The target is 8-oxo-dGTP diphosphatase.

Target sequence: MKKHIEVVAAVIIADQQVLCAQRSDSMSLPLLWEFPGGKVEPGESKSTALKREIKEELLCDIVVEDKITTTTYDYDFGVVHLHSYHCTLQTQAPTLTEHKAMKWLNITELQQLAWAPADISTVNMISQFY

Starting minibinder sequence: MLSEKAEKLKKEAEKLAKENGVKVFVKIVPITDEYFEVQVWFKFGDKGRYNIVVDVYKDKIEVAEPTKVDNKEVAKFIEKFLKEIKKLQ

The two are predicted to dock like this:
Amino acid sequence: MKKHIEVVAAVIIADQQVLCAQRSDSMSLPLLWEFPGGKVEPGESKSTALKREIKEELLCDIVVEDKITTTTYDYDFGVVHLHSYHCTLQTQAPTLTEHKAMKWLNITELQQLAWAPADISTVNMISQFY
Amino acid sequence: MLSEKAEKLKKEAEKLAKENGVKVFVKIVPITDEYFEVQVWFKFGDKGRYNIVVDVYKDKIEVAEPTKVDNKEVAKFIEKFLKEIKKLQ
């Protein structure tokens, strides 16, 4: 029986641009683009997990806004339930700690990146409704 | 059972949207055997959008994160929708 993994992802929007992060060479799904985030820990709310992960990965604070969607994707390593949220920056500009690169893109430009599979539905939903 | 309740919710959202000239997209996500997530996206032309996630459990239906609605016409539509989905308890 495959492991089920609850993951949160932040769609951080500033000045009508979306923060996109590139996975490093050493990660699974290397060099694909994603919305930053991570696993929800036991006993942790999704909002708390998201703020914690963004602080760790980008050294910034966010406000967690609307839920965008949940995408379920069956990877070899487990079934991922990715809960994506619209977020805004509270204080600092992001600084990468783990990702290879980041880009601020207009919504119309998101389709130009090679996205990790679990993030594709979120890209499609923002492109259609934001 | 859960899938039937989720499908009824989807059909009700689509019916209400059609009756009011509102664009809608509904996605049903089986999260676990014990709950489904129904994601509803309404678009009201120039009046904006409203995204709502409804958690469907065996014994209850919950609106996960209700958002603020400033437009009175949109608010009336959302109220009507919420009343209809509560009937699916």
């Amino acid at each position: 029986m495959k492991k089920h993994i609850e993951v949160v992802a932040a769609v951080i929007i500033a000045d009508q641009q979306v923060l996109c992060a590139q996975r490093s060479d050493s990660m699974s799904l290397p060099l694909l683009w994603e919305f930053p985030g991570g696993k929800v820990e036991p006993g942790e709310s999704k909002s708390t997990a998201l703020k914690r992960e963004i602080k760790e990965e980008l050294l910034c604070d966010i406000v967690v806004e609307d839920k965008i969607t949940t995408t379920t994707y069956d990877y070899d390593f487990g079934v991922v339930h990715l809960h994506s949220y619209h977020c805004t920056l509270q204080t600092q500009a992001p600084t990468l700690t783990e990702h290879k690169a980041m880009k601020w893109l207009n919504i119309t430009e998101l389709q130009q990146l090679a996205w990790a599979p679990a993030d594709i539905s979120t890209v499609n939903m923002i492109s259609q409704f934001y | 059972m859960l899938s039937e309740k989720a499908e009824k919710l989807k059909k009700e959202a689509e019916k209400l949207a059609k009756e009011n000239g509102v664009k809608v997209f509904v996605k049903i996500v089986p999260i676990t055997d014990e709950y489904f997530e129904v994601q509803v996206w309404f678009k009201f032309g120039d009046k904006g959008r409203y995204n709502i996630v409804v958690d469907v459990y065996k014994d209850k239906i919950e609106v996960a994160e209700p958002t603020k609605v400033d437009n009175k016409e949109v608010a009336k539509f959302i109220e009507k929708f919420l009343k209809e989905i509560k009937k699916l308890q």

Every structure and every verdict on binding here comes from computation, not from experiment.

Q: Binder N51, on strand 3, only grazes target K67 and Y130. What does N51S do?

A: It is predicted to impair binding, so the starting sequence remains the working design. The mutant cannot be placed reliably on the target, and asparagine's faint contacts do not explain why.

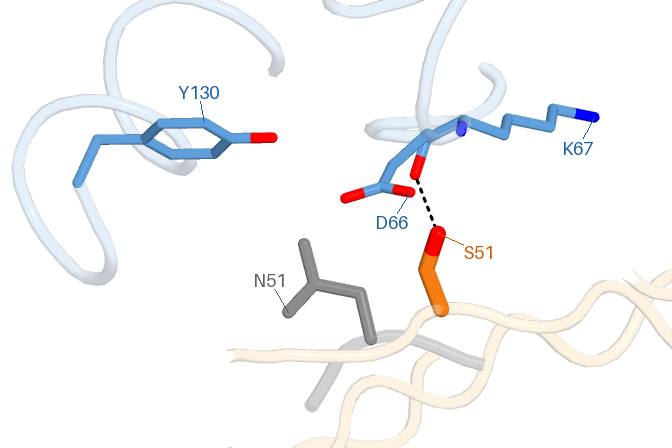
N51S near target D66, K67 and Y130, with the old side chain gray, the new one orange and target residues blue. Throughout, dashed lines are the polar contacts of just the one model drawn; only those that persist from model to model count as bonds in the text.

Q: Binder V53, also on strand 3, rests against target K67. How does V53Y fare?

A: Predicted affinity is lower, and valine stays. No dependable complex emerges, perhaps because tyrosine is too bulky beside the target lysine.

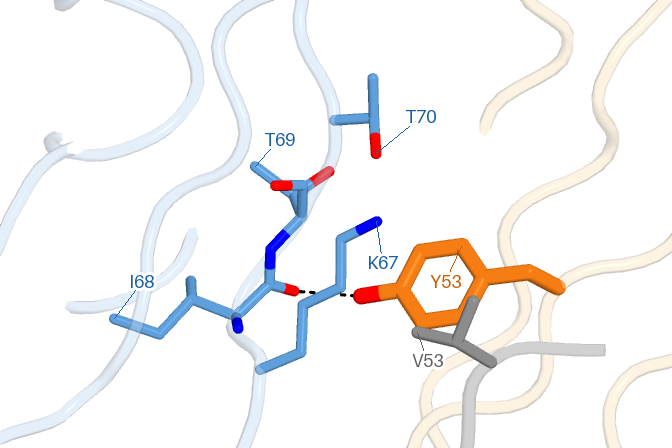
V53Y with target K67, I68, T69 and T70.

Q: On strand 1, binder I31 lightly brushes target T70. What follows from I31K?

A: The mutant is a poorer predicted binder and is dropped. Its placement is uncertain, but a positive charge may be unwelcome here.

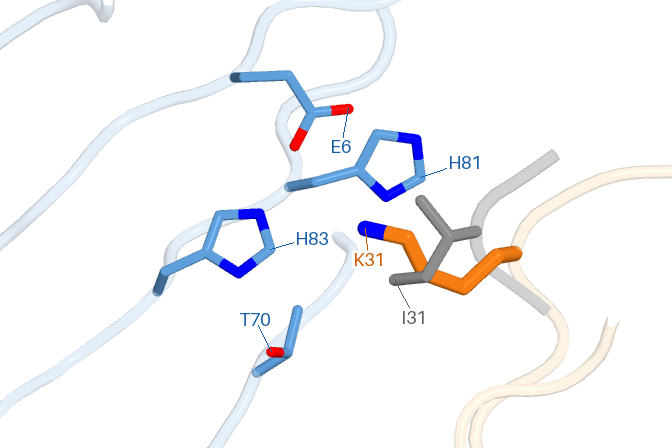
I31K beside target E6, T70, H81 and H83.

Q: Binder W41, on strand 2, hydrogen-bonds to the backbone of target I68 and lies against I68, M125, F129 and Y130. What happens with W41F?

A: The edit is predicted to impair binding and is not kept. No convincing bound arrangement appears. Phenylalanine retains a rigid ring while giving up the hydrogen-bond donor, possibly an awkward combination here.

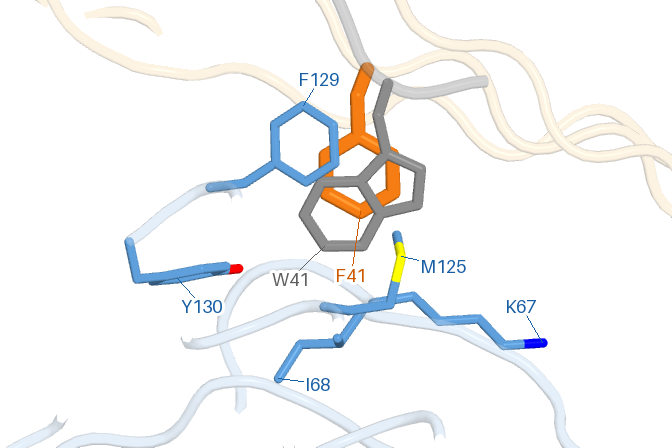
W41F among target K67, I68, M125, F129 and Y130.

Q: Binder E37, on strand 2, forms a salt bridge with target K67 and a hydrogen bond with T70. How does E37S compare?

A: Predicted affinity is lower, so glutamate remains. The complex is poorly defined. Serine is uncharged and probably too short to reach the same partners.

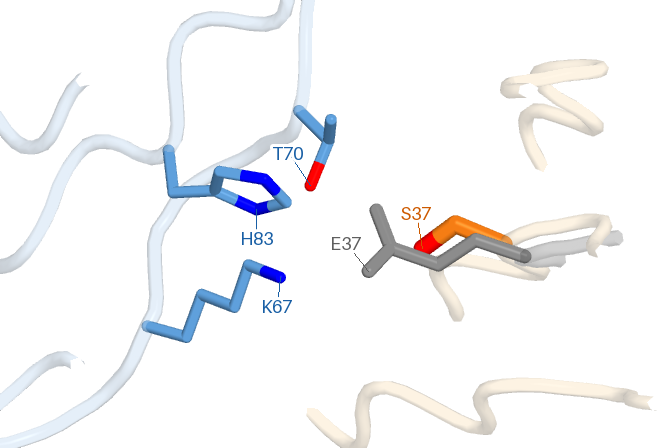
E37S with target K67, T70 and H83.

Q: Binder Q39, on strand 2, touches target T69 and hydrogen-bonds to it and to the T70 backbone. What does Q39I do?

A: Predicted affinity is higher, and Q39I enters the working design. Isoleucine gives up the hydrogen bonds and sits against target T69 and T70, while binder V29 gains contact with target T70 and binder I31 with target H81. A branched, nonpolar side chain suits a strand and may fit the threonines more snugly.

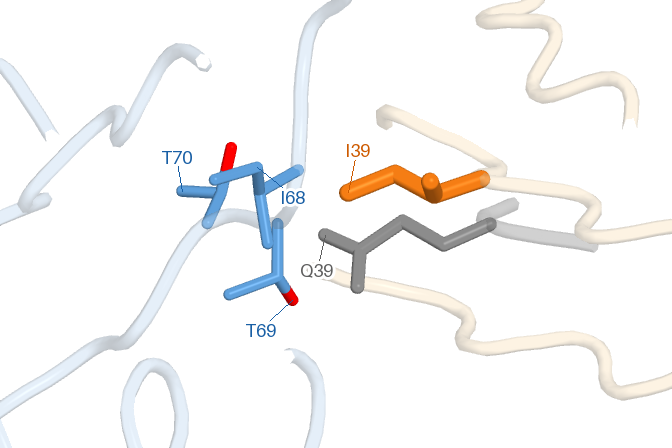
Q39I beside target I68, T69 and T70.

Q: Binder I31 now leans on target H81, with backbone hydrogen bonds to H4 and H81. What comes of I31M?

A: This is a better predicted binder, and the edit is kept. Methionine preserves those contacts. Binder E65, on strand 4, now touches and hydrogen-bonds to target Y85, while binder R49 loses a salt bridge with target D66. The flexible side chain may let the binder settle differently, though its own contacts do not explain the gain.

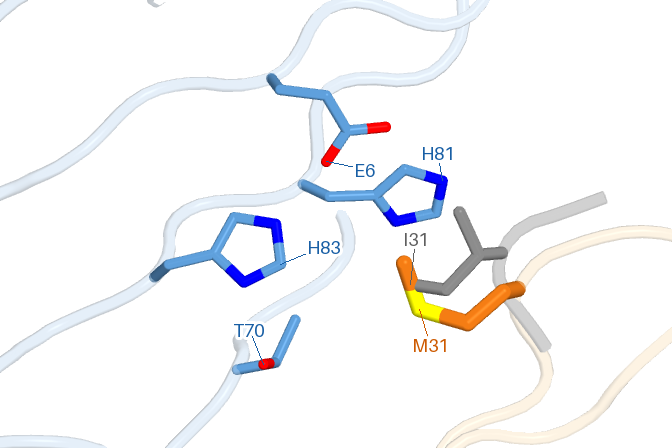
I31M near target E6, T70, H81 and H83.

Q: Binder W41 still bonds to the target I68 backbone and contacts I68, M125, F129 and Y130. What about W41L?

A: Predicted affinity is about the same, and the working design is unchanged. Leucine touches only target M125 and F129, suggesting that tryptophan's extra contacts bring little net benefit.

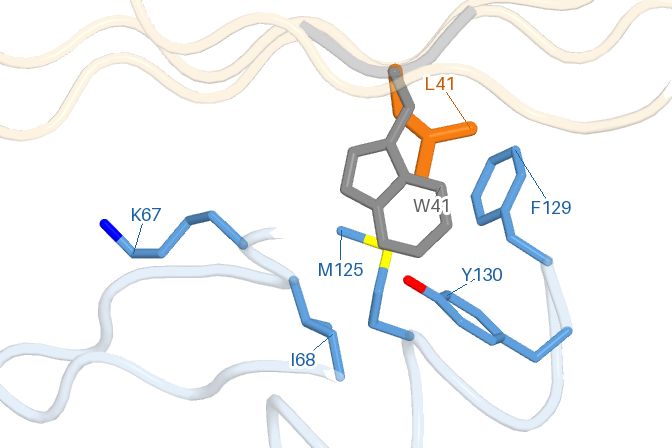
W41L among target K67, I68, M125, F129 and Y130.

Q: Binder K27, on strand 1, hydrogen-bonds to target T69, S121 and the T70 backbone. How does K27Y fare?

A: Predicted affinity is much lower, so lysine stays. The mutant finds no clear position on the target. A stiff aromatic ring probably cannot reproduce the bonds made by lysine's flexible, amine-tipped chain.

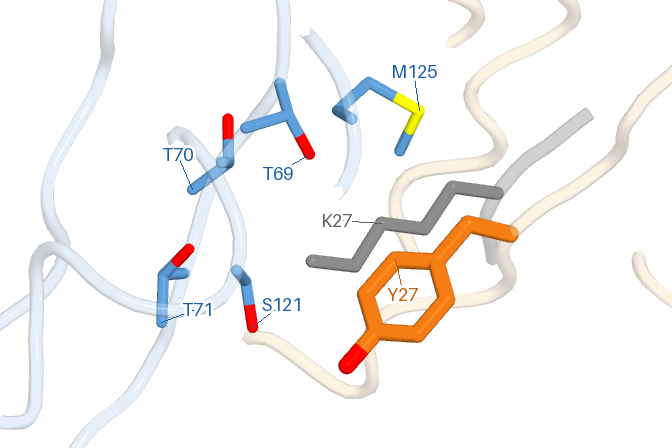
K27Y with target T69, T70, T71, S121 and M125.

Q: Binder T32, on strand 1, lies against target H4. What is the effect of T32D?

A: Predicted binding is essentially unchanged, and threonine is retained. Aspartate touches target H4 too, so this contact seems to tolerate either side chain.

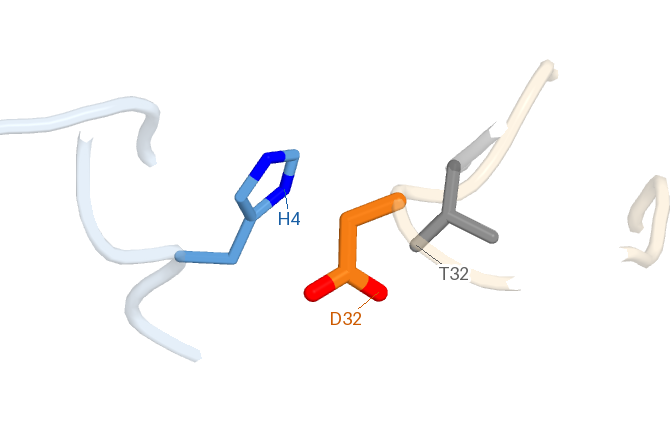
T32D beside target H4.

Q: Binder N51 now contacts target D66 and hydrogen-bonds to the K67 backbone. What does N51E do?

A: It is predicted to impair binding severely and is discarded. No trustworthy complex results. Glutamate is longer and may be repelled by the negative charge of target D66.

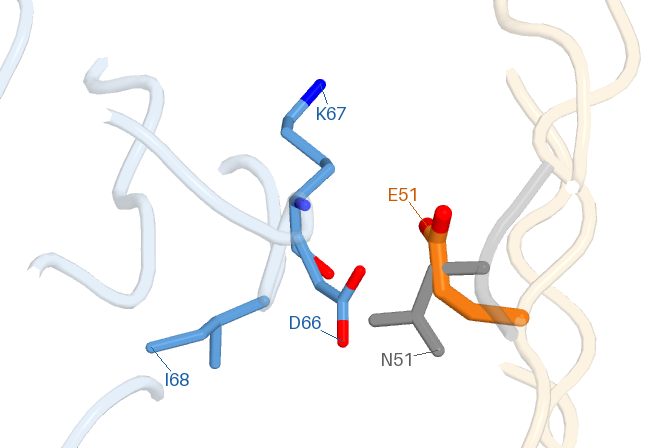
N51E near target D66, K67 and I68.

Q: With binder N51 still touching target D66 and bonded to the K67 backbone, how does N51S fare in the present working design?

A: This time it is predicted to improve binding, and it is carried forward. Serine keeps the bond to the target K67 backbone and adds a backbone hydrogen bond with D66. Its small size may allow a closer approach. The same edit lost before Q39I and I31M, so its value appears to depend on its surroundings.

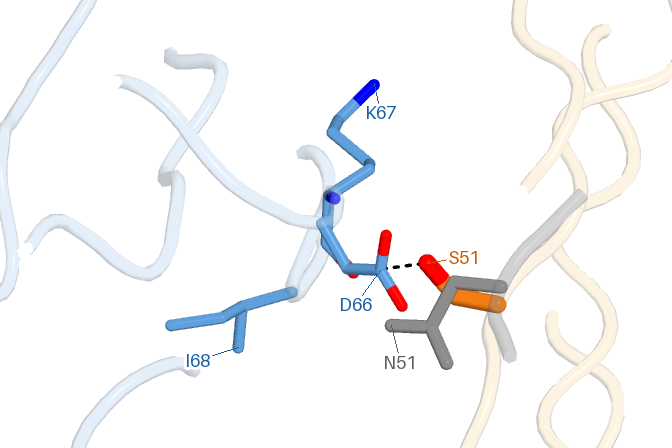
N51S near target D66, K67 and I68.

Q: Binder M31 rests on target H81 and makes backbone hydrogen bonds to H4 and H81. What follows from M31N?

A: The mutant is a far poorer predicted binder, and methionine stays. Asparagine hardly reaches target H81, and the backbone bonds vanish. Binder S51 and E65 lose hydrogen bonds to target D66 and Y85 respectively, while binder R49 replaces binder K23 against target F129. Nonpolar packing here may steady the wider interface.

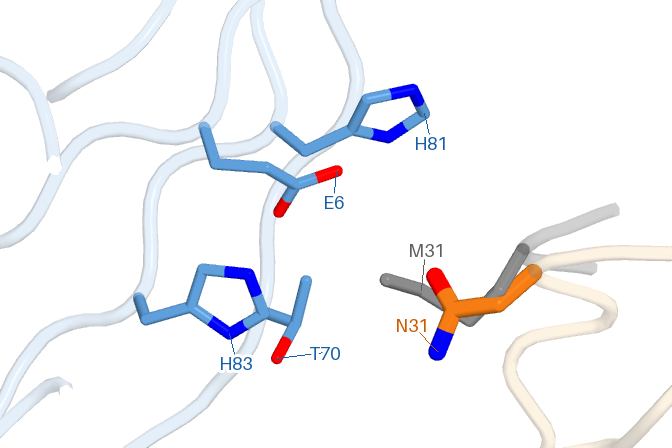
M31N with target E6, T70, H81 and H83.

Q: Binder E37 still pairs with target K67 and hydrogen-bonds to T70. What happens with E37A?

A: Predicted affinity is lower, and the edit is set aside. Alanine makes no lasting target contact, and binder S51 loses its backbone bond with target D66. Binder E65 picks up a salt bridge to target K67, apparently too little compensation.

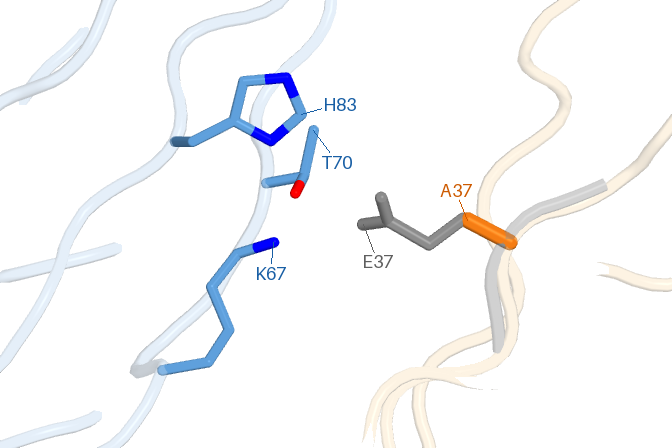
E37A beside target K67, T70 and H83.

Q: Binder K43, on strand 2, lies against target F129. How does K43R compare?

A: The two are comparable predicted binders, so lysine remains. Arginine keeps the contact and adds a hydrogen bond to the target F129 backbone, which may do little more than replace a bond to water.

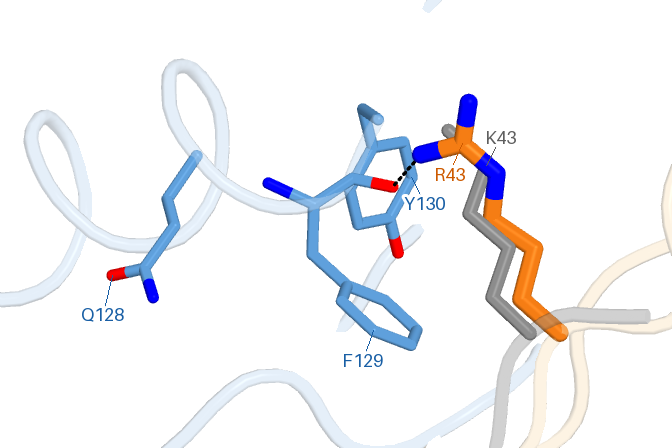
K43R with target Q128, F129 and Y130.

Q: Binder V53 continues to touch target K67. What does V53Y do in this working design?

A: Predicted affinity is far lower, and valine is kept. Tyrosine still touches target K67, but binder S51 loses its backbone bond with target D66, and binder K23 and K43 leave target F129. Binder K27, M31 and R49 gain contacts with target S121, T70 and F129 respectively. The large ring probably shifts the binder into a less favorable seat.

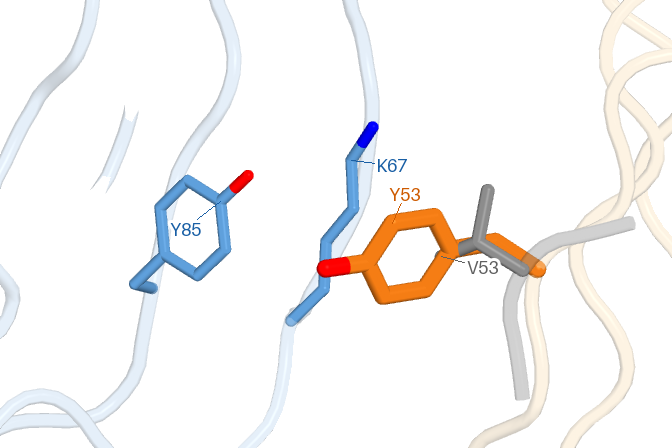
V53Y near target K67 and Y85.

Q: Binder E37 links strand 2 to target K67 and T70. What comes of E37P?

A: It is predicted to impair binding greatly and is rejected. The bound structure is uncertain. Proline removes the charge and lacks a backbone NH, so it may also distort the strand.

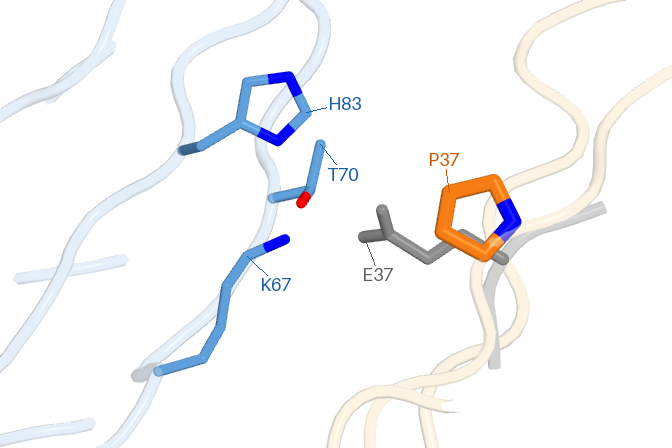
E37P with target K67, T70 and H83.

Q: Binder S51 has a backbone hydrogen bond with target D66 and bonds to the K67 backbone. How does S51K fare?

A: This is a much poorer predicted binder, so serine stays. No reliable docking emerges. Although lysine could pair with target D66, it is probably too long here and may be repelled by target K67.

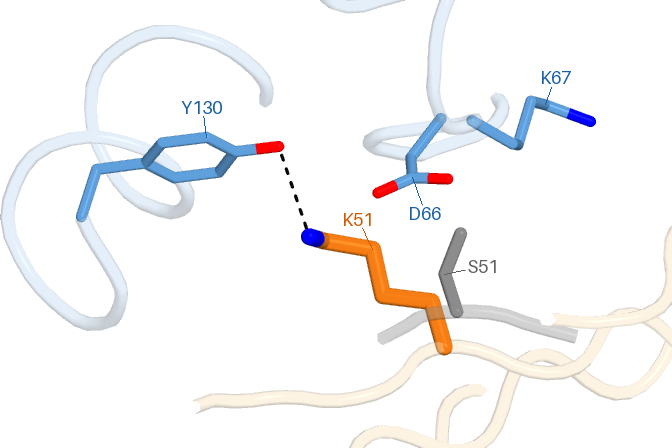
S51K beside target D66, K67 and Y130.

Q: Binder W41 retains its bond to the target I68 backbone and its contacts with I68, M125, F129 and Y130. What does W41N do?

A: Predicted affinity is much higher, and W41N joins the working design. Asparagine hydrogen-bonds to the backbones of target K67 and I68 while still touching M125 and F129. Binder K43 gains bonds to the target F129 and Y130 backbones, binder S51 gains one to target D66, and binder K23 leaves target F129. A compact amide probably satisfies the target's exposed backbone as phenylalanine and leucine cannot, without tryptophan's bulk.

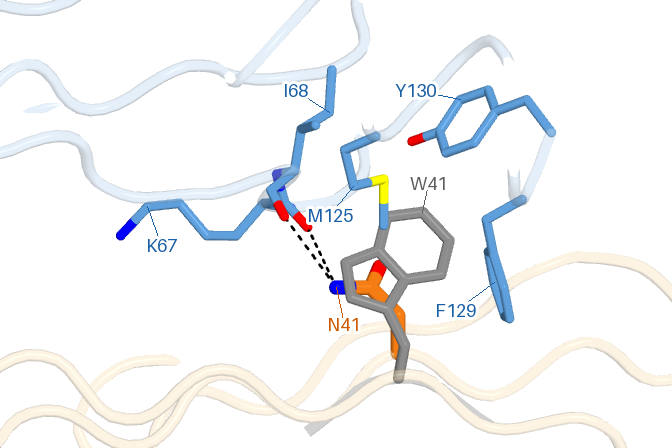
W41N among target K67, I68, M125, F129 and Y130.

The best design overall carries I31M, Q39I, W41N and N51S. It is a far better predicted binder than the start, with a confidently modelled interface.

Final sequence: MLSEKAEKLKKEAEKLAKENGVKVFVKIVPMTDEYFEVIVNFKFGDKGRYSIVVDVYKDKIEVAEPTKVDNKEVAKFIEKFLKEIKKLQ

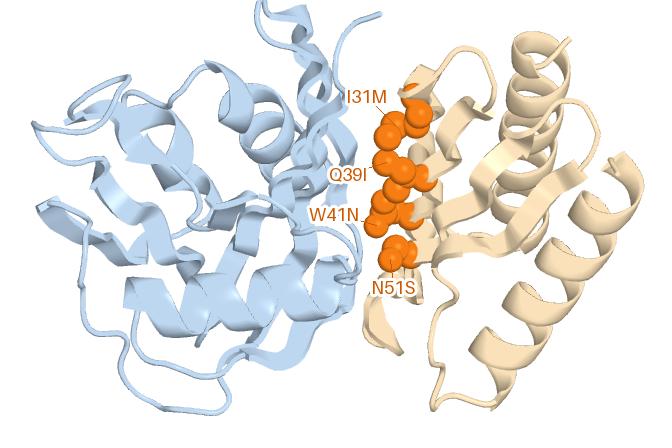
The final complex, with the target pale blue, the binder pale orange and side chains that differ from the start as orange spheres.

The predictions favor a binder whose strands fit closely along target D66 to T70. Compact polar side chains, asparagine at binder position 41 and serine at 51, bond to that stretch of backbone, although serine helps only in the later background. Binder K27 supplies an amine for target T69 and T70, and binder E37 an acid for target K67 and T70.

Around these bonds, the predictions favor nonpolar packing: binder M31 on target H81, binder I39 on target K67, T69 and T70, and a small binder V53 on target K67. Binder F25, never edited, covers target M125 and F129, and either lysine or arginine at binder position 43 serves beside target F129.

On the binder, the predictions argue against tyrosine at 27 or 53, phenylalanine at 41, lysine or asparagine at 31, long charged side chains at 51, and trading E37 for serine, alanine or proline.